A binder for this site on large ribosomal subunit protein eL20, from Nanoarchaeota, had to cover oily side chains spread over helices and strands while accommodating the charged residues among them. Burying nonpolar surface generally favors association, but burying a charge without a partner is costly. The structures described here were computed rather than measured, as was every verdict on whether binding rose, fell or held.

The target sequence was: MEVKIYRVTGRINKVKIVHASKRKEGVITKRKIIYNFSKEVLGLNEKEVKERILSLFGSVYKVKRNNISIQEIKEIKNEDVTDQKLRKFLEMLKNGQL

The starting binder, a nanobody, was: QVQLQESGGGSVQAGGSLTLSCAASGYGYSILAMGWFRQAPGKENEGVAAIIISTGATTYADSVKGRFTISRDNAKDTVYLRMNSLKPEDTAIYYCASLSVSRRTGELSAYWGQGTQVTVSS

Backbone model:
Amino acid sequence: MEVKIYRVTGRINKVKIVHASKRKEGVITKRKIIYNFSKEVLGLNEKEVKERILSLFGSVYKVKRNNISIQEIKEIKNEDVTDQKLRKFLEMLKNGQL
Amino acid sequence: QVQLQESGGGSVQAGGSLTLSCAASGYGYSILAMGWFRQAPGKENEGVAAIIISTGATTYADSVKGRFTISRDNAKDTVYLRMNSLKPEDTAIYYCASLSVSRRTGELSAYWGQGTQVTVSS
């Protein structure tokens, strides 16, 4: 019912194709690259938030869901927001009882 | 993403008036609130005024209450800050800001413009 702020943290495994450059025909070598992420998201509950984040990374990073590892979904308060611009705006609204 | 364009800044003598405007553009986002921040030389950035888009509710810093009015033109996605009875201490760079949510993901973000200078001389 009430919309809340969630912090979602996790990792994305992405495979990068790297050529071994010593041969004319090329040898395809794969490297695993791990991206850590943290996002603040409005949502009704953890299940809704989890599904939206998985859908986001599928469309933006072109990764399958089994390459996305959600580490934590946590309801947070305004003072816990790490992005300074976002925190300042939220604090202004709170101080104005909005 | 949301882009914000401020205008209306300039120089004015104390006791004068200015109106700042901020046009928001971008798609895929819902704007929940808009507001103004200011930064004077050597001082911390402070909130000046904000308006909740859905309700029209407003808030103001104590230092500007009664002198500044924030308003919104729903037809143009534009907010205004009318500044009356200006004082030299109102001299600052004024930043328009939006509190926005992605319609696709629910990601909550704040966007700030590049700022517009307001100078109040005695």

Numbering runs sequentially along each chain and follows no antibody scheme. Every mutation was in the binder, and each trial was compared with the parent sequence, the best design up to that point.

In the starting model, the binder's third complementarity-determining loop, CDR3, made backbone hydrogen bonds to the target strand carrying E40 and L42, and reached the helix carrying R52 and L56. CDR1, CDR2, the framework and other CDR3 residues covered the target's K85 to L93 helix and its tail.

The first trial combined T59E and S109Y, and the variant seemed, by prediction, to bind about as strongly as the parent sequence. In CDR2, T59 had rested against target G96 and L98, whereas glutamate only grazed M92 through G96. Position 109 in CDR3 skimmed target L86 as either residue. Neither mutation was kept.

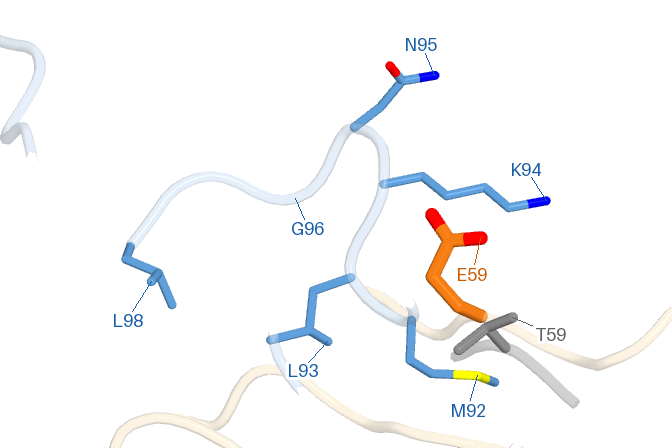
T59E beside target M92 to G96 and L98, with the old side chain gray, the new one orange and target residues blue. The close-ups each come from a single predicted structure, whose polar contacts are dashed; only those that persist from model to model count as bonds in the text.

With I53R and T105S, predicted engagement with the target likely remained steady. Position 53 in CDR2 made no lasting contact either way. In CDR3, S105 preserved threonine's backbone hydrogen bond to target R52 and its contact with L56, suggesting that the methyl group was dispensable. The parent sequence stayed.

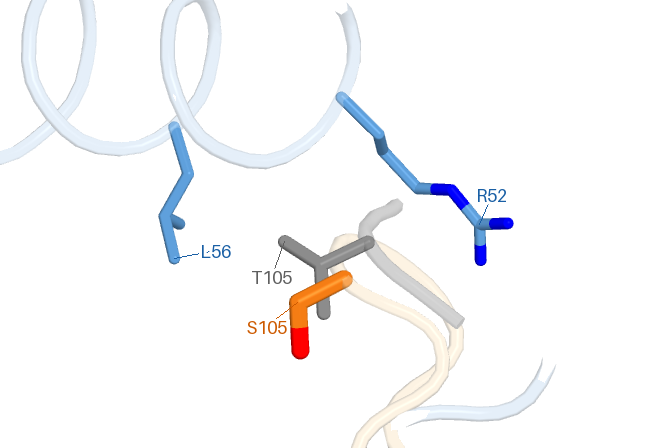
T105S with target R52 and L56.

When A57L, V101P and L108F went into the binder, computed affinity fell sharply. The variant could not be placed reliably, leaving only the old contacts as clues. A57 had brushed target L98, V101 had touched L42, and L108 had nestled among I5, L42, L86 and L90. Phenylalanine may have crowded that pocket, or proline may have distorted CDR3.

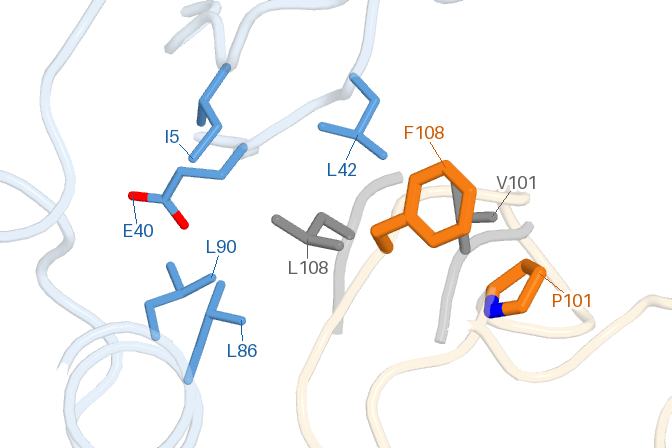
L108F and V101P, laid onto the earlier pose, with target I5, E40, L42, L86 and L90.

In silico, the CDR3 pair S98W and A110M lowered affinity. S98 had lain at the edge of target F89, and A110 against K85 and L86. No dependable binding arrangement emerged, but both replacements were larger and may have lacked room beside the helix.

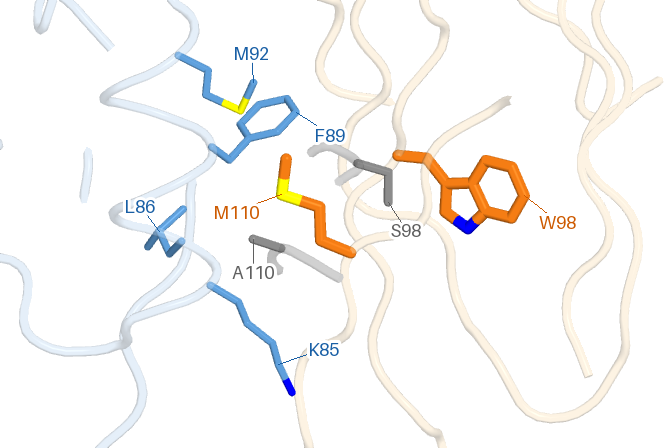
A110M and S98W with target K85, L86, F89 and M92.

The L32K, T105S and G106Y variant was predicted to bind more strongly than the parent sequence. Y106 kept glycine's backbone pairing with target L42 and added packing against L42 and R52. An aromatic ring suits both a leucine and the long side chain of arginine, making this a plausible source of the gain, though it was not isolated. S105 still touched target L56 but lost its bond to R52, while CDR1 position 32 traded a faint contact with target L42 for one with L98. All three mutations were carried forward.

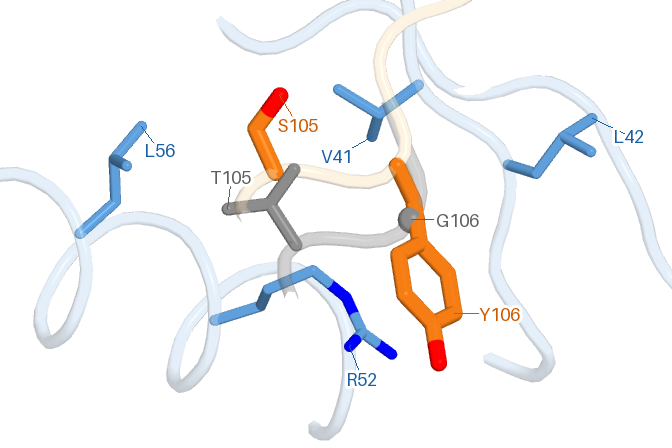
G106Y and T105S with target V41, L42, R52 and L56.

After A97V and A110E, modelled engagement faded steeply, and the binder's position became uncertain. These CDR3 alanines had sat against the target helix, A97 on F89 and A110 on K85 and L86. Glutamate might have been expected to pair with the lysine, but close packing may have left no space for it, or for valine's branch.

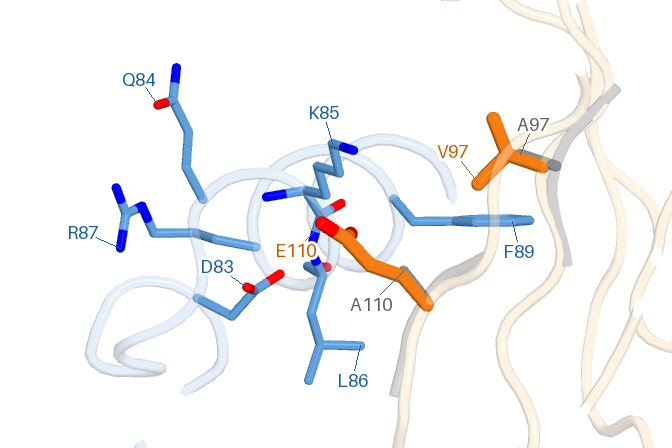
A110E and A97V, laid onto the earlier pose, with target D83 to R87 and F89.

Putting S98A and Y106T into the binder made predicted affinity fall a long way. A98 grazed target F89 as serine had. T106 retained the backbone pairing and the packing on target L42 and R52, and even added hydrogen bonds to both, although binder I52 lost target Q97. The contacts did not explain so large a drop, a reminder that extra hydrogen bonds need not improve a design.

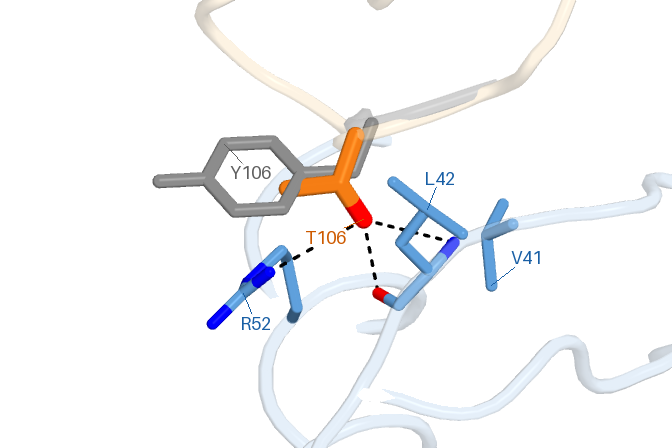
Y106T with target V41, L42 and R52.

A50W with L108D was computed to lower affinity greatly, and gave no trustworthy model of the complex. A50 in CDR2 had touched target M92, where tryptophan would need much more room. Aspartate at 108 would bring a charge among target I5, L42 and L86, which cannot replace the water it would shed. Either could have been responsible.

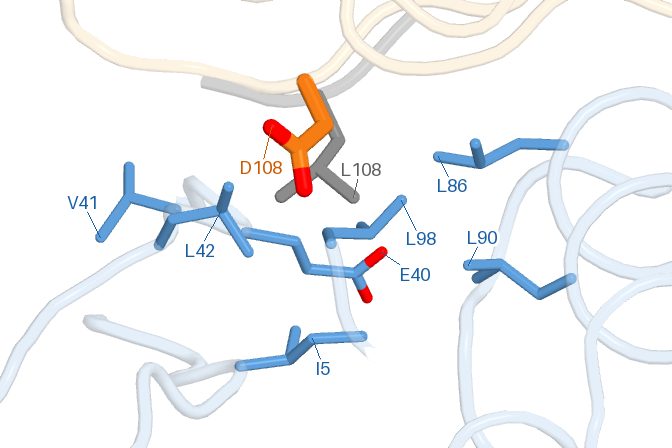
L108D, laid onto the earlier pose, with target I5, E40 to L42, L86, L90 and L98.

The V101Y and S105L variant appeared, in the prediction, to bind far less strongly than the parent sequence. V101 had leaned on target L42 and S105 on L56. Larger nonpolar surfaces suit leucine partners chemically, so crowding was a possible cause, but the new contacts could not be established.

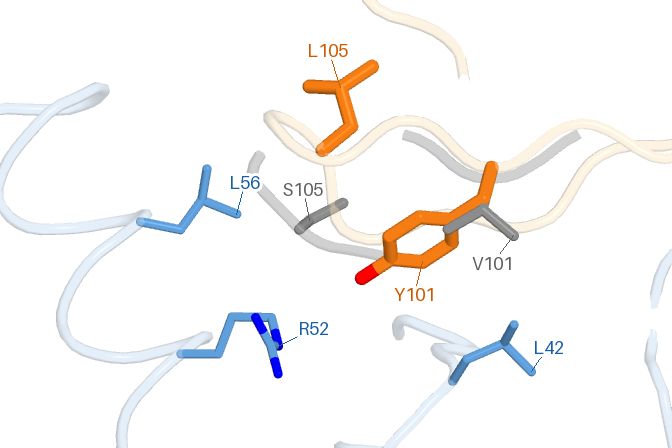
S105L and V101Y, laid onto the earlier pose, with target L42, R52 and L56.

With S30I and A57R, engagement likely intensified according to the calculation. Position 30 in CDR1 stayed clear of the target. R57 in CDR2 just reached target N95 and G96, where alanine had no stable contact. Elsewhere, binder T59 exchanged packing on target M92 for a hydrogen bond to its backbone, and E107 packed against target K39. The benefit may therefore have been indirect. Both mutations joined the parent sequence.

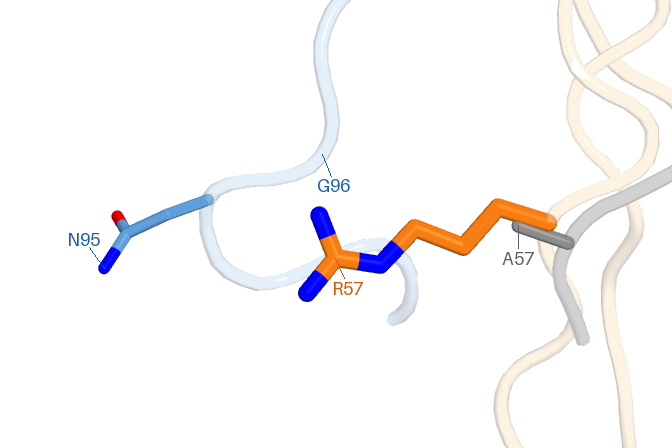
A57R with target N95 and G96.

When S98H, V101L and Y106W were introduced, predicted affinity dropped heavily. H98 still skimmed target F89, and L101 still met L42. W106 covered target L42 and R52 but lost the backbone pairing with L42. Binder L99, R104 and L108 also lost touch with target L90, L56 and I5, respectively, suggesting that the added bulk had unseated CDR3.

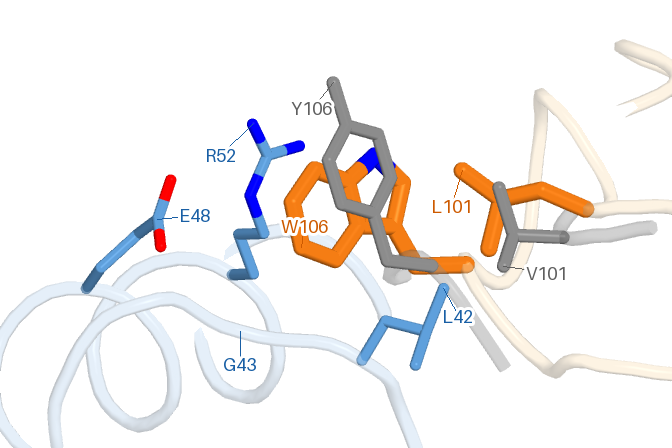
Y106W and V101L with target L42, G43, E48 and R52.

In silico, I52S with L108N weakened binding severely, leaving no credible docked structure. I52 in CDR2 had lain on target G96 and Q97, and L108 in the nonpolar pocket. Both mutations swapped hydrocarbon for polar groups, probably sacrificing packing, and this time the replacement at 108 carried no charge.

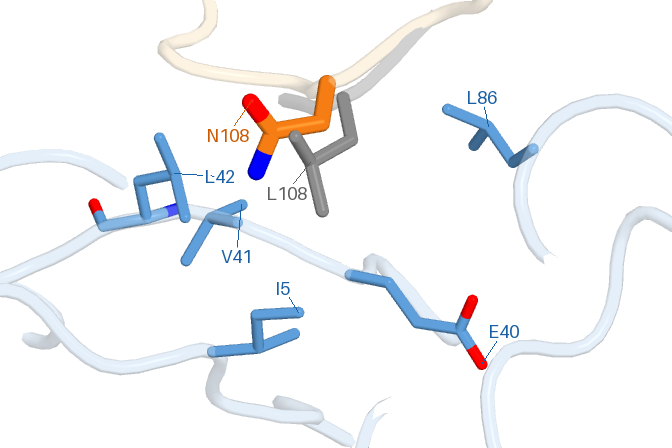
L108N, laid onto the earlier pose, with target I5, E40 to L42 and L86.

The S98T and S109G variant seemed to bind less strongly than the parent sequence when modelled. The two positions still only brushed target F89 and L86, respectively, so contacts offered no explanation. Threonine's branching or glycine's flexibility might have altered the loop itself.

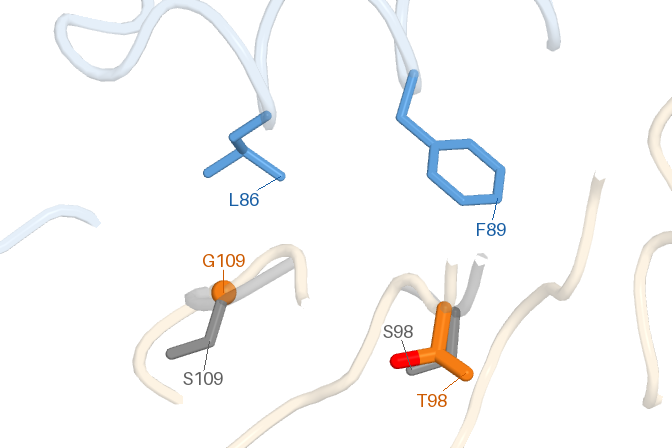
S98T and S109G with target L86 and F89.

With K32L, R104P and Y106G, computed engagement faded markedly. Position 32 lost the packing that lysine had by then developed on target L98. P104 gave up arginine's contacts with target L56, S59 and V60 for a backbone hydrogen bond to Y61. G106 lost both the packing and the pairing with target L42, and merely grazed K39. Glycine had supported that pairing in the starting design, so the missing ring alone probably did not explain the shift.

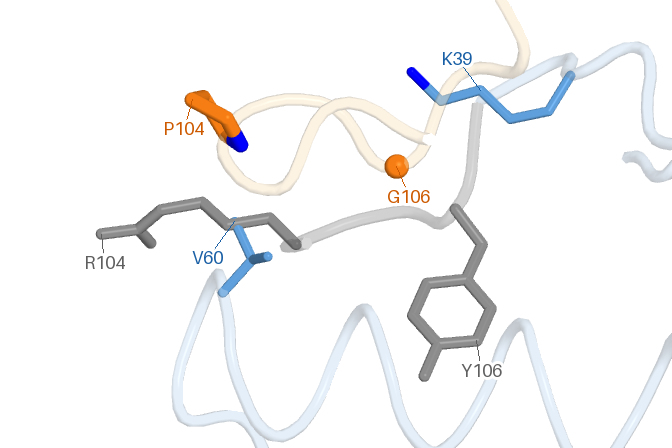
Y106G and R104P with target K39 and V60, the old binder laid onto the new pose.

Putting in K32Q, A50P and S98L sent predicted affinity far down. Q32 lost target L98, and L98 of the binder only skimmed target F89. P50 extended alanine's contact with target M92 to L93 and L98, but binder A33 lost target L93, and I52 moved from target G96 and Q97 to L98. Proline may have rearranged this side of the interface unfavorably.

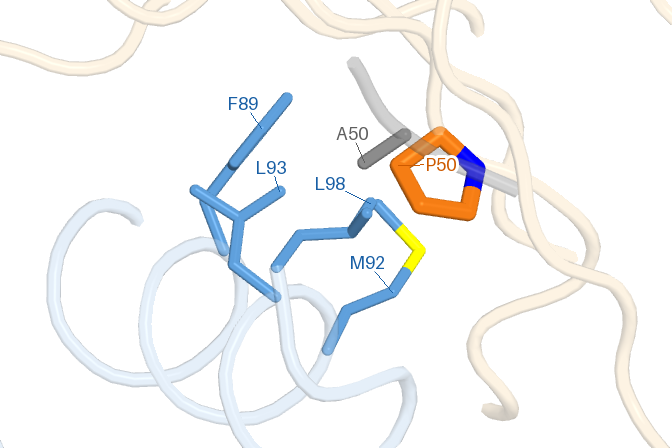
A50P with target F89, M92, L93 and L98.

In silico, S102Y with R104P raised affinity. Y102 settled on target L56, where serine had made no consistent contact. P104 kept target V60 while giving up L56 and the hydrogen bond to S59. Tyrosine plausibly took over covering the leucine while proline stiffened CDR3. Since R104P had also appeared in a much poorer variant, its value may have depended on its neighbors. Both mutations were carried forward.

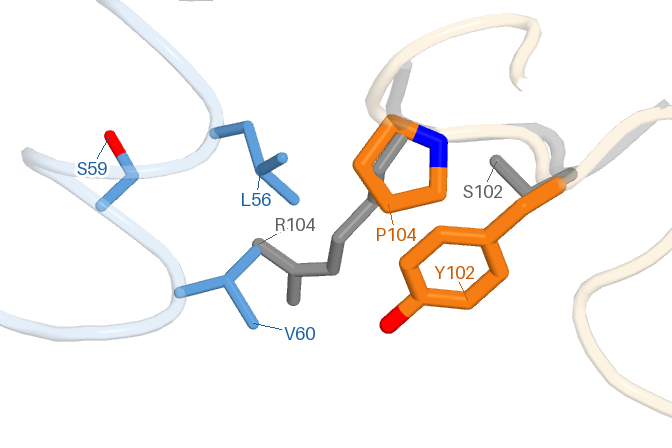
R104P and S102Y with target L56, S59 and V60.

The Y106R, E107I and L108V variant was predicted to bind far less strongly than the parent sequence, and its placement was unresolved. Arginine would have put a positive charge near target R52, isoleucine could not preserve E107's salt bridge to K39, and valine would have reached less deeply into the pocket. Their individual costs could not be separated.

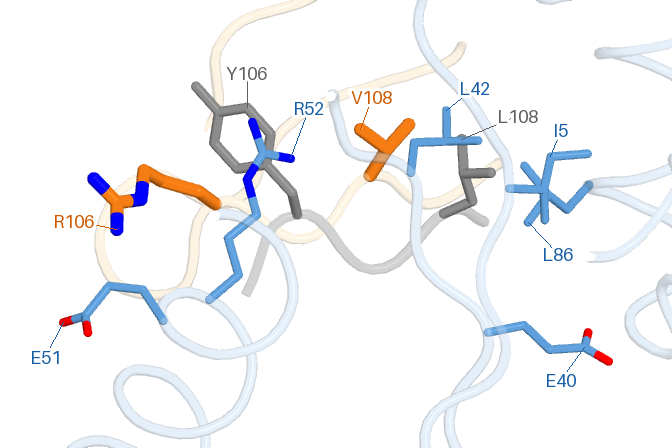
L108V and Y106R, laid onto the earlier pose, with target I5, E40, L42, E51, R52 and L86.

The best design carried S30I, L32K, A57R, S102Y, R104P, T105S and G106Y. Its predicted binding was far better than that of the starting nanobody, and its interface was modelled with confidence.

Its sequence was: QVQLQESGGGSVQAGGSLTLSCAASGYGYIIKAMGWFRQAPGKENEGVAAIIISTGRTTYADSVKGRFTISRDNAKDTVYLRMNSLKPEDTAIYYCASLSVYRPSYELSAYWGQGTQVTVSS

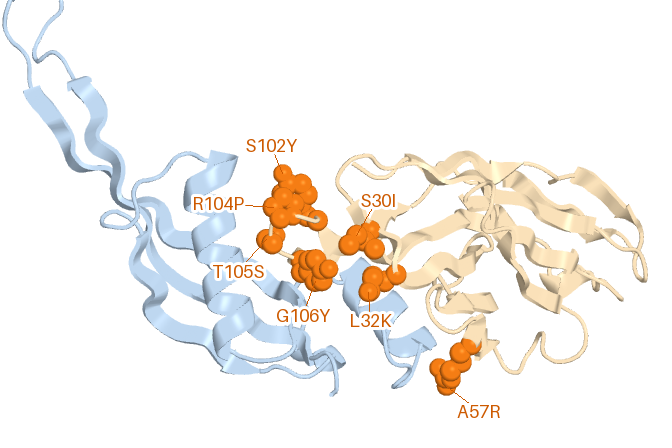
The final complex, with the target pale blue, the binder pale orange and side chains that differ from the start as orange spheres.

The predictions favored a CDR3 whose backbone paired with target E40 and L42, with leucine at 108 filling the pocket of target I5, L42 and L86. They favored tyrosine at 106 over target L42 and R52, glutamate at 107 opposite K39, and valine at 101 against L42. Binder Y102, P104 and a small residue at 105 covered target L56 and V60. Along the other target helix, the favored design used alanines at 33, 97 and 110, with F37 and L99 supplying nonpolar contact around F89. Binder R57 and T59 hydrogen-bonded to that helix's backbone, while K32 and I52 met the target's tail.

The predictions argued against polar or resized residues at 108, extra bulk at 50, 97, 101 and 110, and replacing Y106. Every variant that altered S98 also fared worse, despite its faint contact. Because mutations always came in groups, these preferences were inferred from combinations, and none was established for a single residue.